# Side-chain changes at a minibinder interface with a DUF4468 protein

The target was a DUF4468 domain-containing protein from *Sphingobacterium thalpophilum*.

Target sequence: MKTLLTSIYFIVFLGFTMQSQAQTKEETIGWLKEKLSNNIMGRHNDPERFTEIRLMSVDEYKIVFVFKFKNYANEMKNMKEVLPISISSIDENGHFKYSDKVCQTTYDGNTKFENMSWLTIAPLEENIRARIEKALKHLTSIRPKIQETF

Starting minibinder: MEKKELSEEELLELFKEPIEKYAKGEINYVKALDMAKKKLIKENAFNNKYMVFLEQILEKKAP

Predicted structure:
């Protein structure tokens, strides 16, 4: 009887702990979806050249945006940007920065890998750049066990 | 409102830094455009035709 009750408490505790970690990941992704959607922009110097910016997805590995870019010859380019979650920093201008060329940018169907994003985080909310950076680093820290092999 | 006209040689010298940094992968395409625009404005020489010239160069220099 007492051994069974002890085992039941242990199983309930383990289940609660696992559920809490899964909710934390989902909560972080949900928060990122909201903040990215509300605060993403092209550049402050040429906001009219970046239009139809849409957040397509966020998961524990990457963020996907699509947008239009009007170049200086007034040609509209179809853009896609895949931003790895594992960021180095968000810089003082709001660019996603990486230590390697892992930021995927598609310019009218031509894909390149760069070490920084085209899109930026606008400073529309208090400390939003630092808060998004912190959320991305948190998500990176809690995800790796899903990708690891045993 | 008299804008400065730049020769091709003057443009290449003014654009040297953004072109070189882009070619090295230190900055991306849109950052190179931003740097060049700021340089042209400082020289009172901003014109879309100069930015088109830069775009053509950057598209050839893509890392």
């Amino acid at each position: 009887m007492k051994t069974l009750l002890t085992s039941i408490y242990f199983i309930v505790f383990l289940g609660f702990t696992m559920q809490s970690q899964a909710q934390t990941k989902e909560e972080t992704i949900g928060w990122l979806k909201e903040k990215l959607s509300n605060n993403i922009m092209g550049r402050h110097n040429d906001p009219e050249r970046f239009t139809e910016i849409r957040l397509m997805s966020v998961d524990e590995y990457k963020i996907v945006f699509v947008f239009k870019f009007k170049n200086y010859a007034n040609e509209m380019k179809n853009m896609k940007e895949v931003l790895p979650i594992s960021i180095s920093s968000i810089d003082e201008n709001g660019h996603f920065k990486y230590s390697d060329k892992v930021c995927q940018t598609t310019y009218d169907g031509n894909t390149k890998f760069e070490n920084m994003s085209w899109l930026t985080i606008a400073p529309l909310e208090e400390n939003i750049r630092a808060r998004i950076e912190k959320a991305l680093k948190h998500l990176t820290s809690i995800r790796p066990k899903i990708q690891e092999t045993f | 409102m008299e804008k400065k006209e730049l020769s091709e040689e003057e443009l290449l010298e003014l654009f040297k830094e953004p072109i070189e940094k882009y070619a090295k992968g230190e900055i991306n395409y849109v950052k190179a455009l931003d740097m060049a625009k700021k340089k042209l404005i400082k020289e009172n020489a901003f014109n879309n035709k100069y930015m088109v010239f830069l775009e053509q160069i950057l598209e050839k220099k893509a890392p």

None of these binders was made or assayed, so every structure and every effect on binding is a prediction.

## The polar contacts of helices 2 and 3

The first mutant, Lys37→Leu/Ala62→Gly, was a far poorer predicted binder than the starting design. Lys37, in the binder's second helix, had formed a salt bridge with target Asp46, whereas Ala62, near the C terminus, only grazed target Lys112. The mutant could not be placed reliably on the target. Leucine cannot pair with a carboxylate, making the lost bridge the likelier cause, although neither change was tried alone.

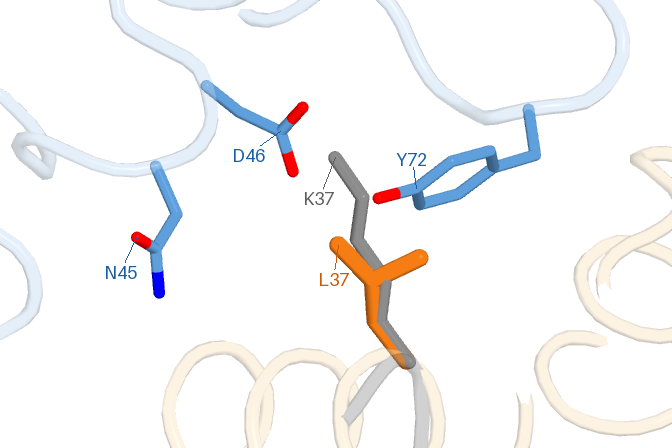
Lys37→Leu overlaid on the earlier design's pose, with the old side chain in gray, the new one in orange, and target Asn45, Asp46 and Tyr72 in blue. Only one of the repeated predictions is pictured each time, with dashes for its possible hydrogen bonds; only those that persist from model to model count as bonds in the text.

With Asp34→Tyr/Asn48→Gln, computed binding again went down sharply, and the binder's position became uncertain. Asp34, also in helix 2, had lain against target Arg43, forming a salt bridge with it and a hydrogen bond with target Asn45. Asn48, in helix 3, had only brushed target Arg49 and Tyr72. Suspicion fell mainly on the bulky, uncharged tyrosine, though the paired changes left this unproven.

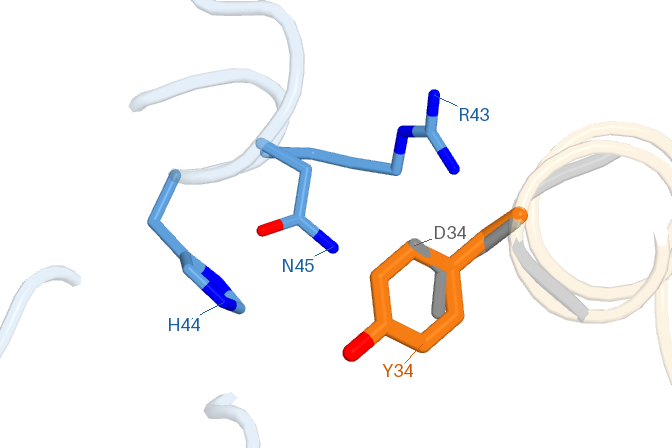
Asp34→Tyr overlaid on the earlier pose, near target Arg43, His44 and Asn45.

Glu26→Asp/Phe46→Met also made a much poorer predicted binder. Both positions lay in binder loops: Glu26 had scarcely reached target Asn115, while Phe46 had rested against target Tyr72. No dependable complex emerged. Flexible methionine may have been a poor substitute for an aromatic ring, but the shorter acid at position 26 could also have contributed.

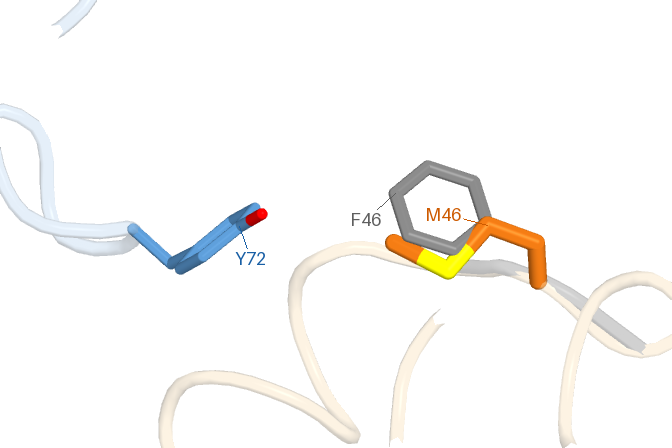
Phe46→Met superimposed on the earlier pose, beside target Tyr72.

Asp34→Gln alone sent computed binding far down and left the binding mode unresolved. Glutamine can still form hydrogen bonds, but it lacks the charge that had paired with target Arg43. Together with the tyrosine mutant, this suggested that position 34 needed an acid.

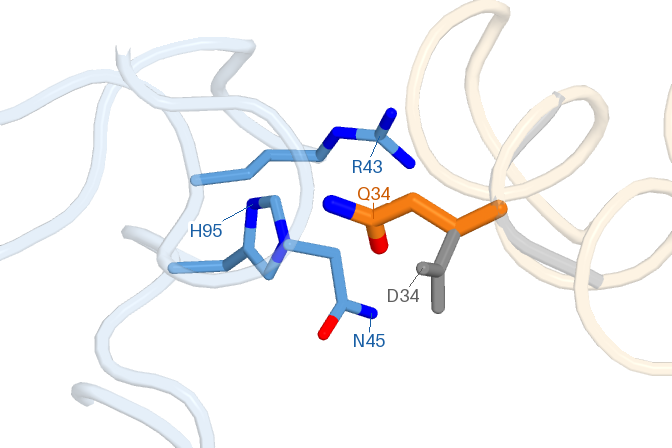
Asp34→Gln overlaid on the earlier pose, with target Arg43, Asn45 and His95.

Glu55→Gln, in helix 3, likewise produced a far poorer predicted binder, with no trustworthy placement. Glu55 had fitted against target Asn71 and Tyr72 and hydrogen-bonded to the Tyr72 backbone. Since glutamine is almost the same size, the carboxylate itself seemed to matter, perhaps as the stronger acceptor for a backbone NH. The starting design remained the best design so far.

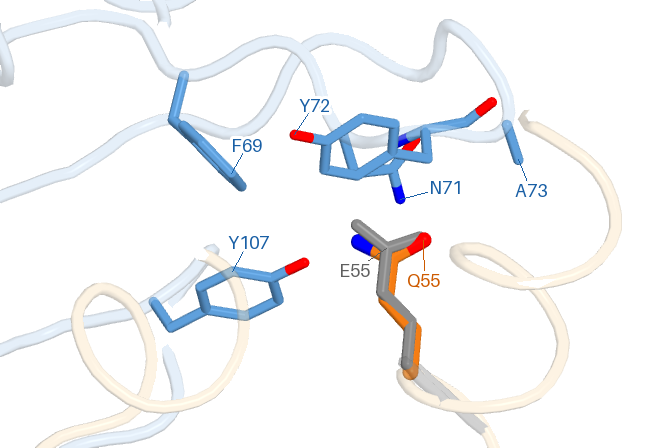
Glu55→Gln superimposed on the earlier pose, among target Phe69, Asn71, Tyr72, Ala73 and Tyr107.

## The surfaces around target Trp118 and Tyr72

Computed binding fell steeply with Tyr29→Trp, near the start of helix 2. The old and new rings both lay against target Trp118, so the contacts did not explain the loss. The larger indole may simply have fitted less well.

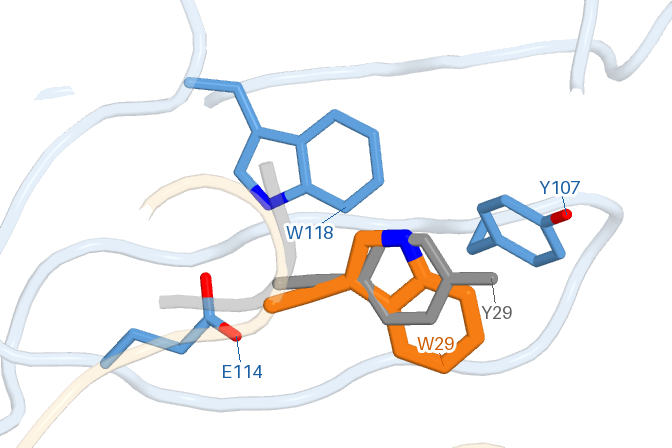
Tyr29→Trp with target Tyr107, Glu114 and Trp118.

Next door, Val30→Ile gave a better predicted binder. Valine had contacted target Arg43 and Trp118; isoleucine kept both and also reached target Phe50 and Phe69. Its extra carbon apparently filled a hydrophobic recess lined by these rings while preserving valine's branched shape. This mutant became the best design so far.

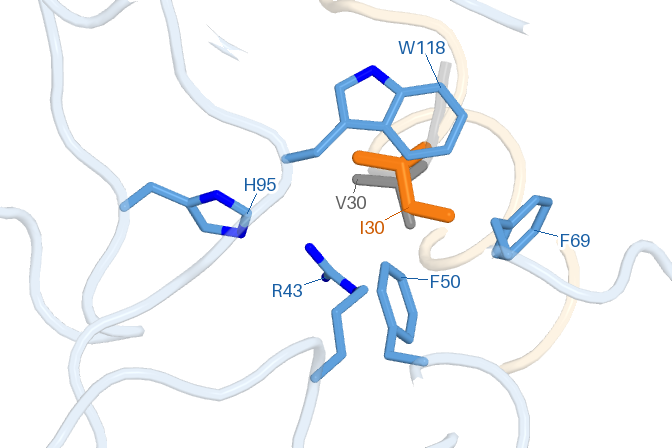
Val30→Ile among target Arg43, Phe50, Phe69, His95 and Trp118.

On that background, Glu55→Trp drove computed binding far down and was discarded. No reliable arrangement replaced the one in which glutamate had met target Asn71 and Tyr72. Tryptophan offered plenty of surface but no oxygen to accept a hydrogen bond, consistent with the need for a carboxylate suggested by glutamine.

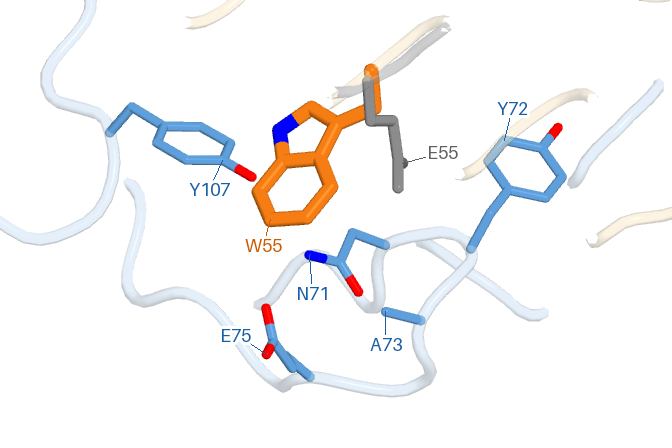
Glu55→Trp overlaid on the earlier pose, near target Asn71, Tyr72, Ala73, Glu75 and Tyr107.

The mutant Ile30→Val/Lys38→Asp was a poorer predicted binder than the best design so far. Returning to valine gave up the contacts with target Phe50 and Phe69, while position 38, further along helix 2, only skimmed target Asn45 as either residue. The earlier single change at position 30 pointed to valine as a cause, though Asp38 may have shared in the decline. Ile30 was retained.

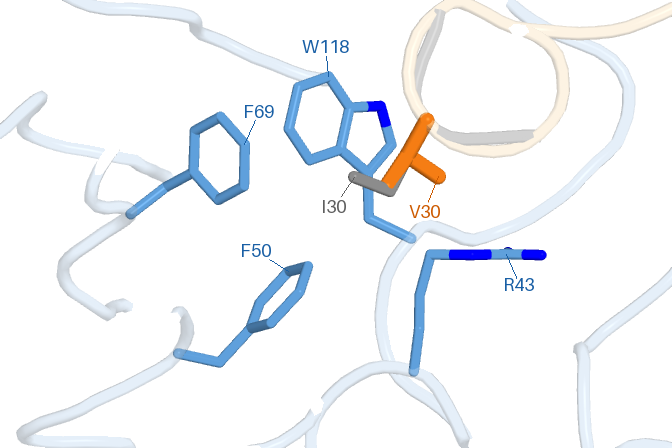
Ile30→Val with target Arg43, Phe50, Phe69 and Trp118.

Computed binding went up with Lys21→Leu/Lys31→Glu, and both changes were carried forward. Position 21, in helix 1, had no lasting contact with the target before or after, and position 31, in helix 2, lay against target Met116 in both forms. The differences appeared nearby. The backbone of binder Gly25 gained a hydrogen bond to target Lys101, Asn28 gained one to target Glu114, and Tyr29 reached target Tyr107, while Asn28 ceased to rest against Met116. Reduced positive charge near target Arg43 may have helped the binder settle, but the gain could not be assigned to either change.

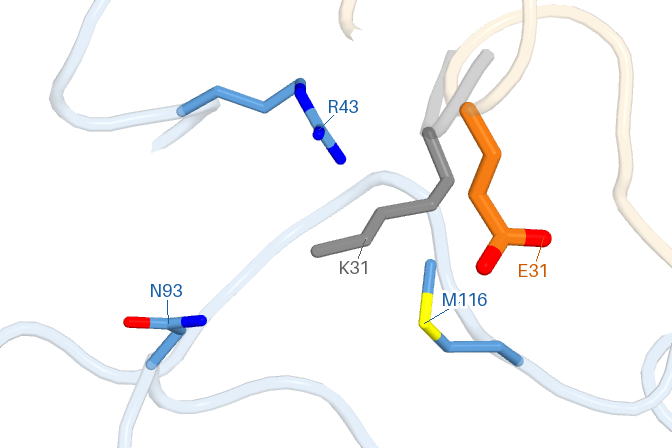
Lys31→Glu with target Arg43, Asn93 and Met116.

## The loops and helices facing target Tyr72, Tyr107 and Arg43

Asn48→Gln, now tried alone, left computed binding essentially unchanged and was not kept. Where asparagine had made only glancing contact, the longer glutamine lay against target Tyr72 and hydrogen-bonded to its backbone and to target Asn74. Binder Phe46, however, lost its contact with Tyr72, so gain and loss may have cancelled. This tolerance, albeit on a later background, further implicated Tyr34 in the earlier double mutant.

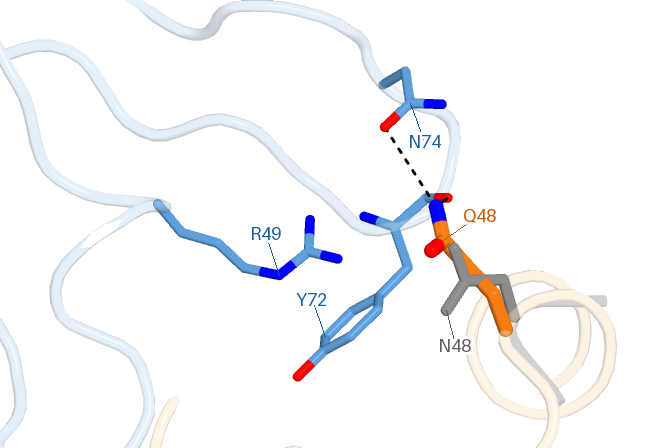
Asn48→Gln beside target Arg49, Tyr72 and Asn74.

Asn28→Asp, in the loop before helix 2, yielded a far poorer predicted binder. Asparagine had sat against target Glu114, hydrogen-bonding to it and to the backbone of target Met116. Aspartate instead put a negative charge close to Glu114 and formed a salt bridge with target Arg43. The binder's Asp34–Arg43 and Lys37–Asp46 bridges to the target disappeared, as did the contact of Phe46 with Tyr72. New hydrogen bonds from binder Tyr29 and Glu59 to target Tyr107, and from Asn48 to the Tyr72 backbone, did not compensate. Repulsion from Glu114 and competition for Arg43 probably disturbed the wider interface.

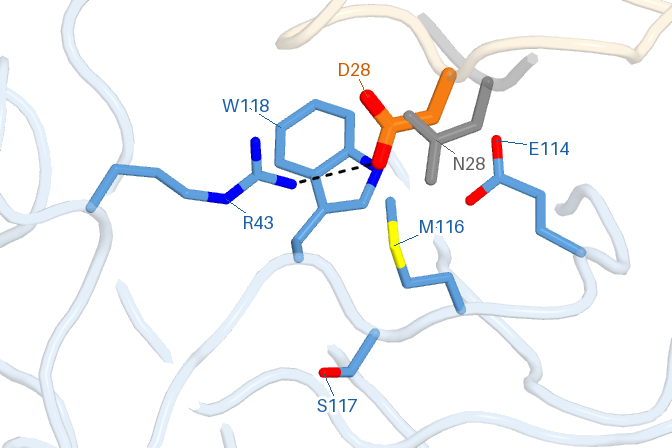
Asn28→Asp among target Arg43, Glu114, Met116, Ser117 and Trp118.

Tyr50→Phe made no appreciable difference to computed binding and was set aside. Neither ring at this helix 3 position engaged the target consistently, so removing the hydroxyl presumably cost the interface nothing.

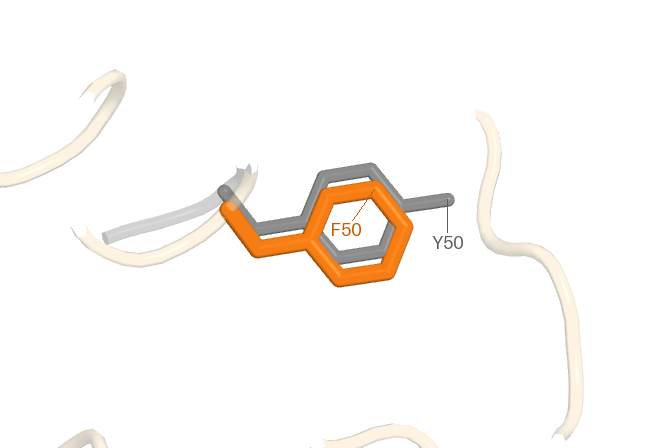
Tyr50→Phe, with no target residue near enough to be drawn.

With Glu59→Phe, later in helix 3, computed binding went down. The new ring lay against target Tyr107, which glutamate had only grazed, but binder Phe46 came away from target Tyr72. Accommodating the ring may have shifted the binder, and the added aromatic contact brought no net benefit.

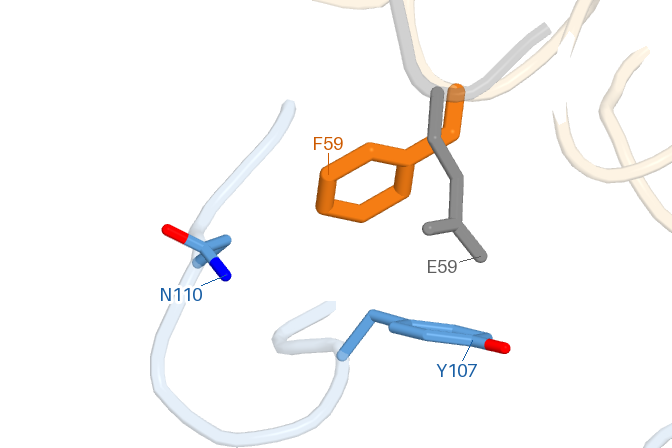
Glu59→Phe near target Tyr107 and Asn110.

The C-terminal change Pro63→Asp gave about as good a predicted binder as the best design so far, without displacing it. Proline had just brushed target Lys112, and aspartate found no stable partner. An acid on a presumably mobile chain end was not enough to create a salt bridge.

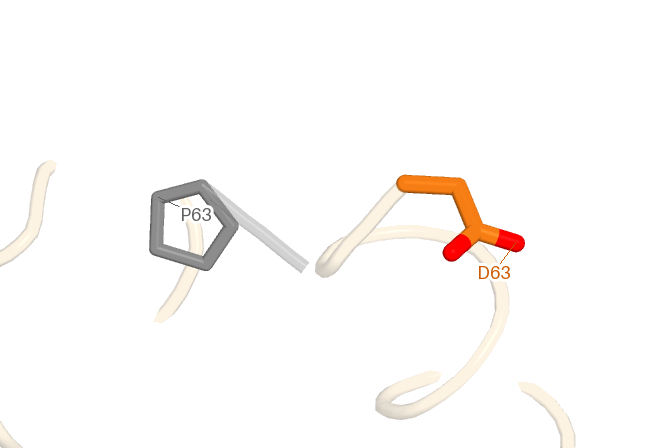
Pro63→Asp, with the old binder overlaid on the new pose and no target residue within drawing range.

Glu55→Leu caused a large drop in computed binding, and the complex could no longer be modelled with assurance. Leucine might have covered target Asn71 and Tyr72, but its side chain could not hydrogen-bond to the Tyr72 backbone. An amide, an aromatic and an aliphatic replacement had now all fared badly, and what they had in common was the missing carboxylate.

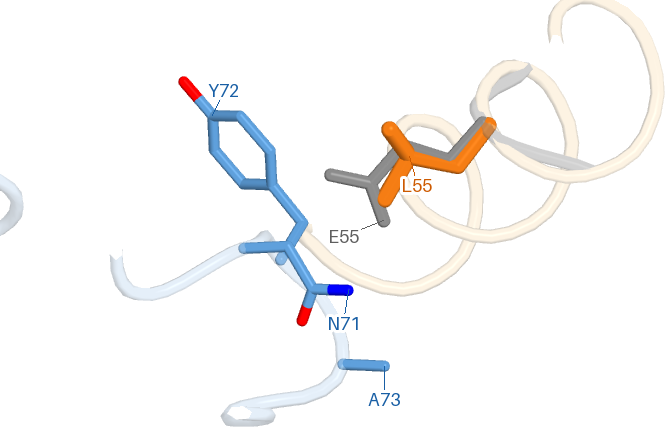
Glu55→Leu superimposed on the earlier pose, with target Asn71, Tyr72 and Ala73.

Asp34→Glu produced a better predicted binder and was adopted. In the best design so far, Asp34 had paired with target Arg43 but also sat close to the like charge of target Asp46. Glutamate preserved the salt bridge and close contact with Arg43 without that unfavorable approach. Its extra methylene probably let the carboxylate clear Asp46 while retaining the charge that tyrosine and glutamine had lacked.

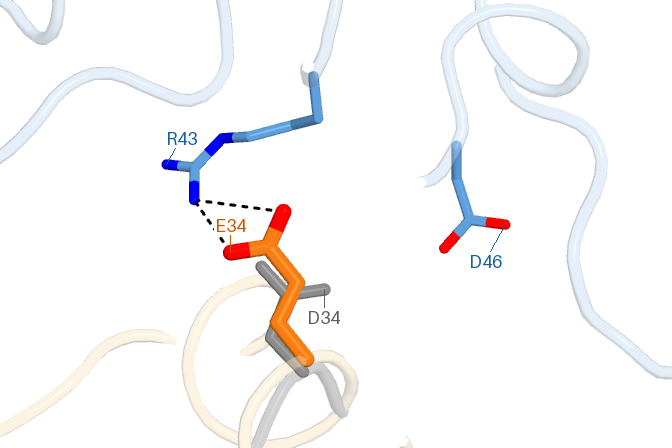
Asp34→Glu with target Arg43 and Asp46.

## What the target asked of a binder

The best design overall carried Lys21→Leu/Val30→Ile/Lys31→Glu/Asp34→Glu. It was a far better predicted binder than the starting design, and its interface was modelled with confidence.

Final sequence: MEKKELSEEELLELFKEPIELYAKGEINYIEALEMAKKKLIKENAFNNKYMVFLEQILEKKAP

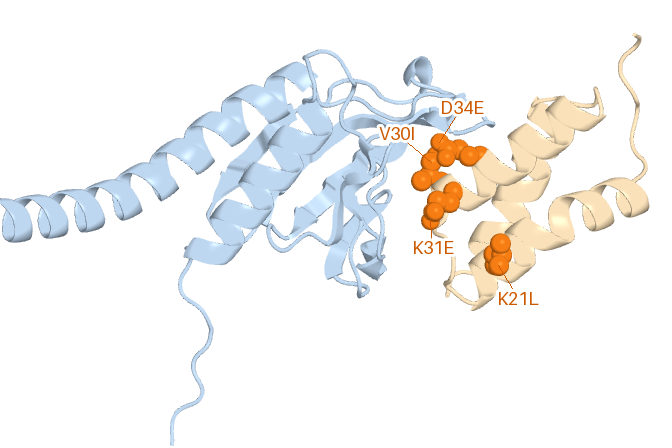
The whole final complex, with the target in pale blue, the binder in pale orange, and side chains that differ from the start as orange spheres.

Along helix 2, the predictions favored isoleucine at binder position 30, reaching target Phe50, Phe69 and Trp118, and tyrosine rather than tryptophan at 29, against target Tyr107 and Trp118. Target Arg43 was best met by an acid at 34, preferably glutamate, and target Asp46 probably by Lys37. In the preceding loop, a neutral asparagine at 28 suited target Glu114 and the Met116 backbone. Leu21 and Glu31 were favored as a pair.

Around target Tyr72, the predictions favored glutamate at binder position 55 for its hydrogen bond to the backbone, with Met51, Val52 and Phe46 supplying the surrounding nonpolar contact. The first two of these were never varied, and Phe46 only alongside another change. Positions 48, 50 and 63 tolerated the changes tried without benefit.

The changes to avoid, on these predictions, were neutralizing position 34 or 55, placing an acid at 28 beside target Glu114, and adding aromatic bulk at 29 or 59. New contacts were of little value when established ones were lost in exchange.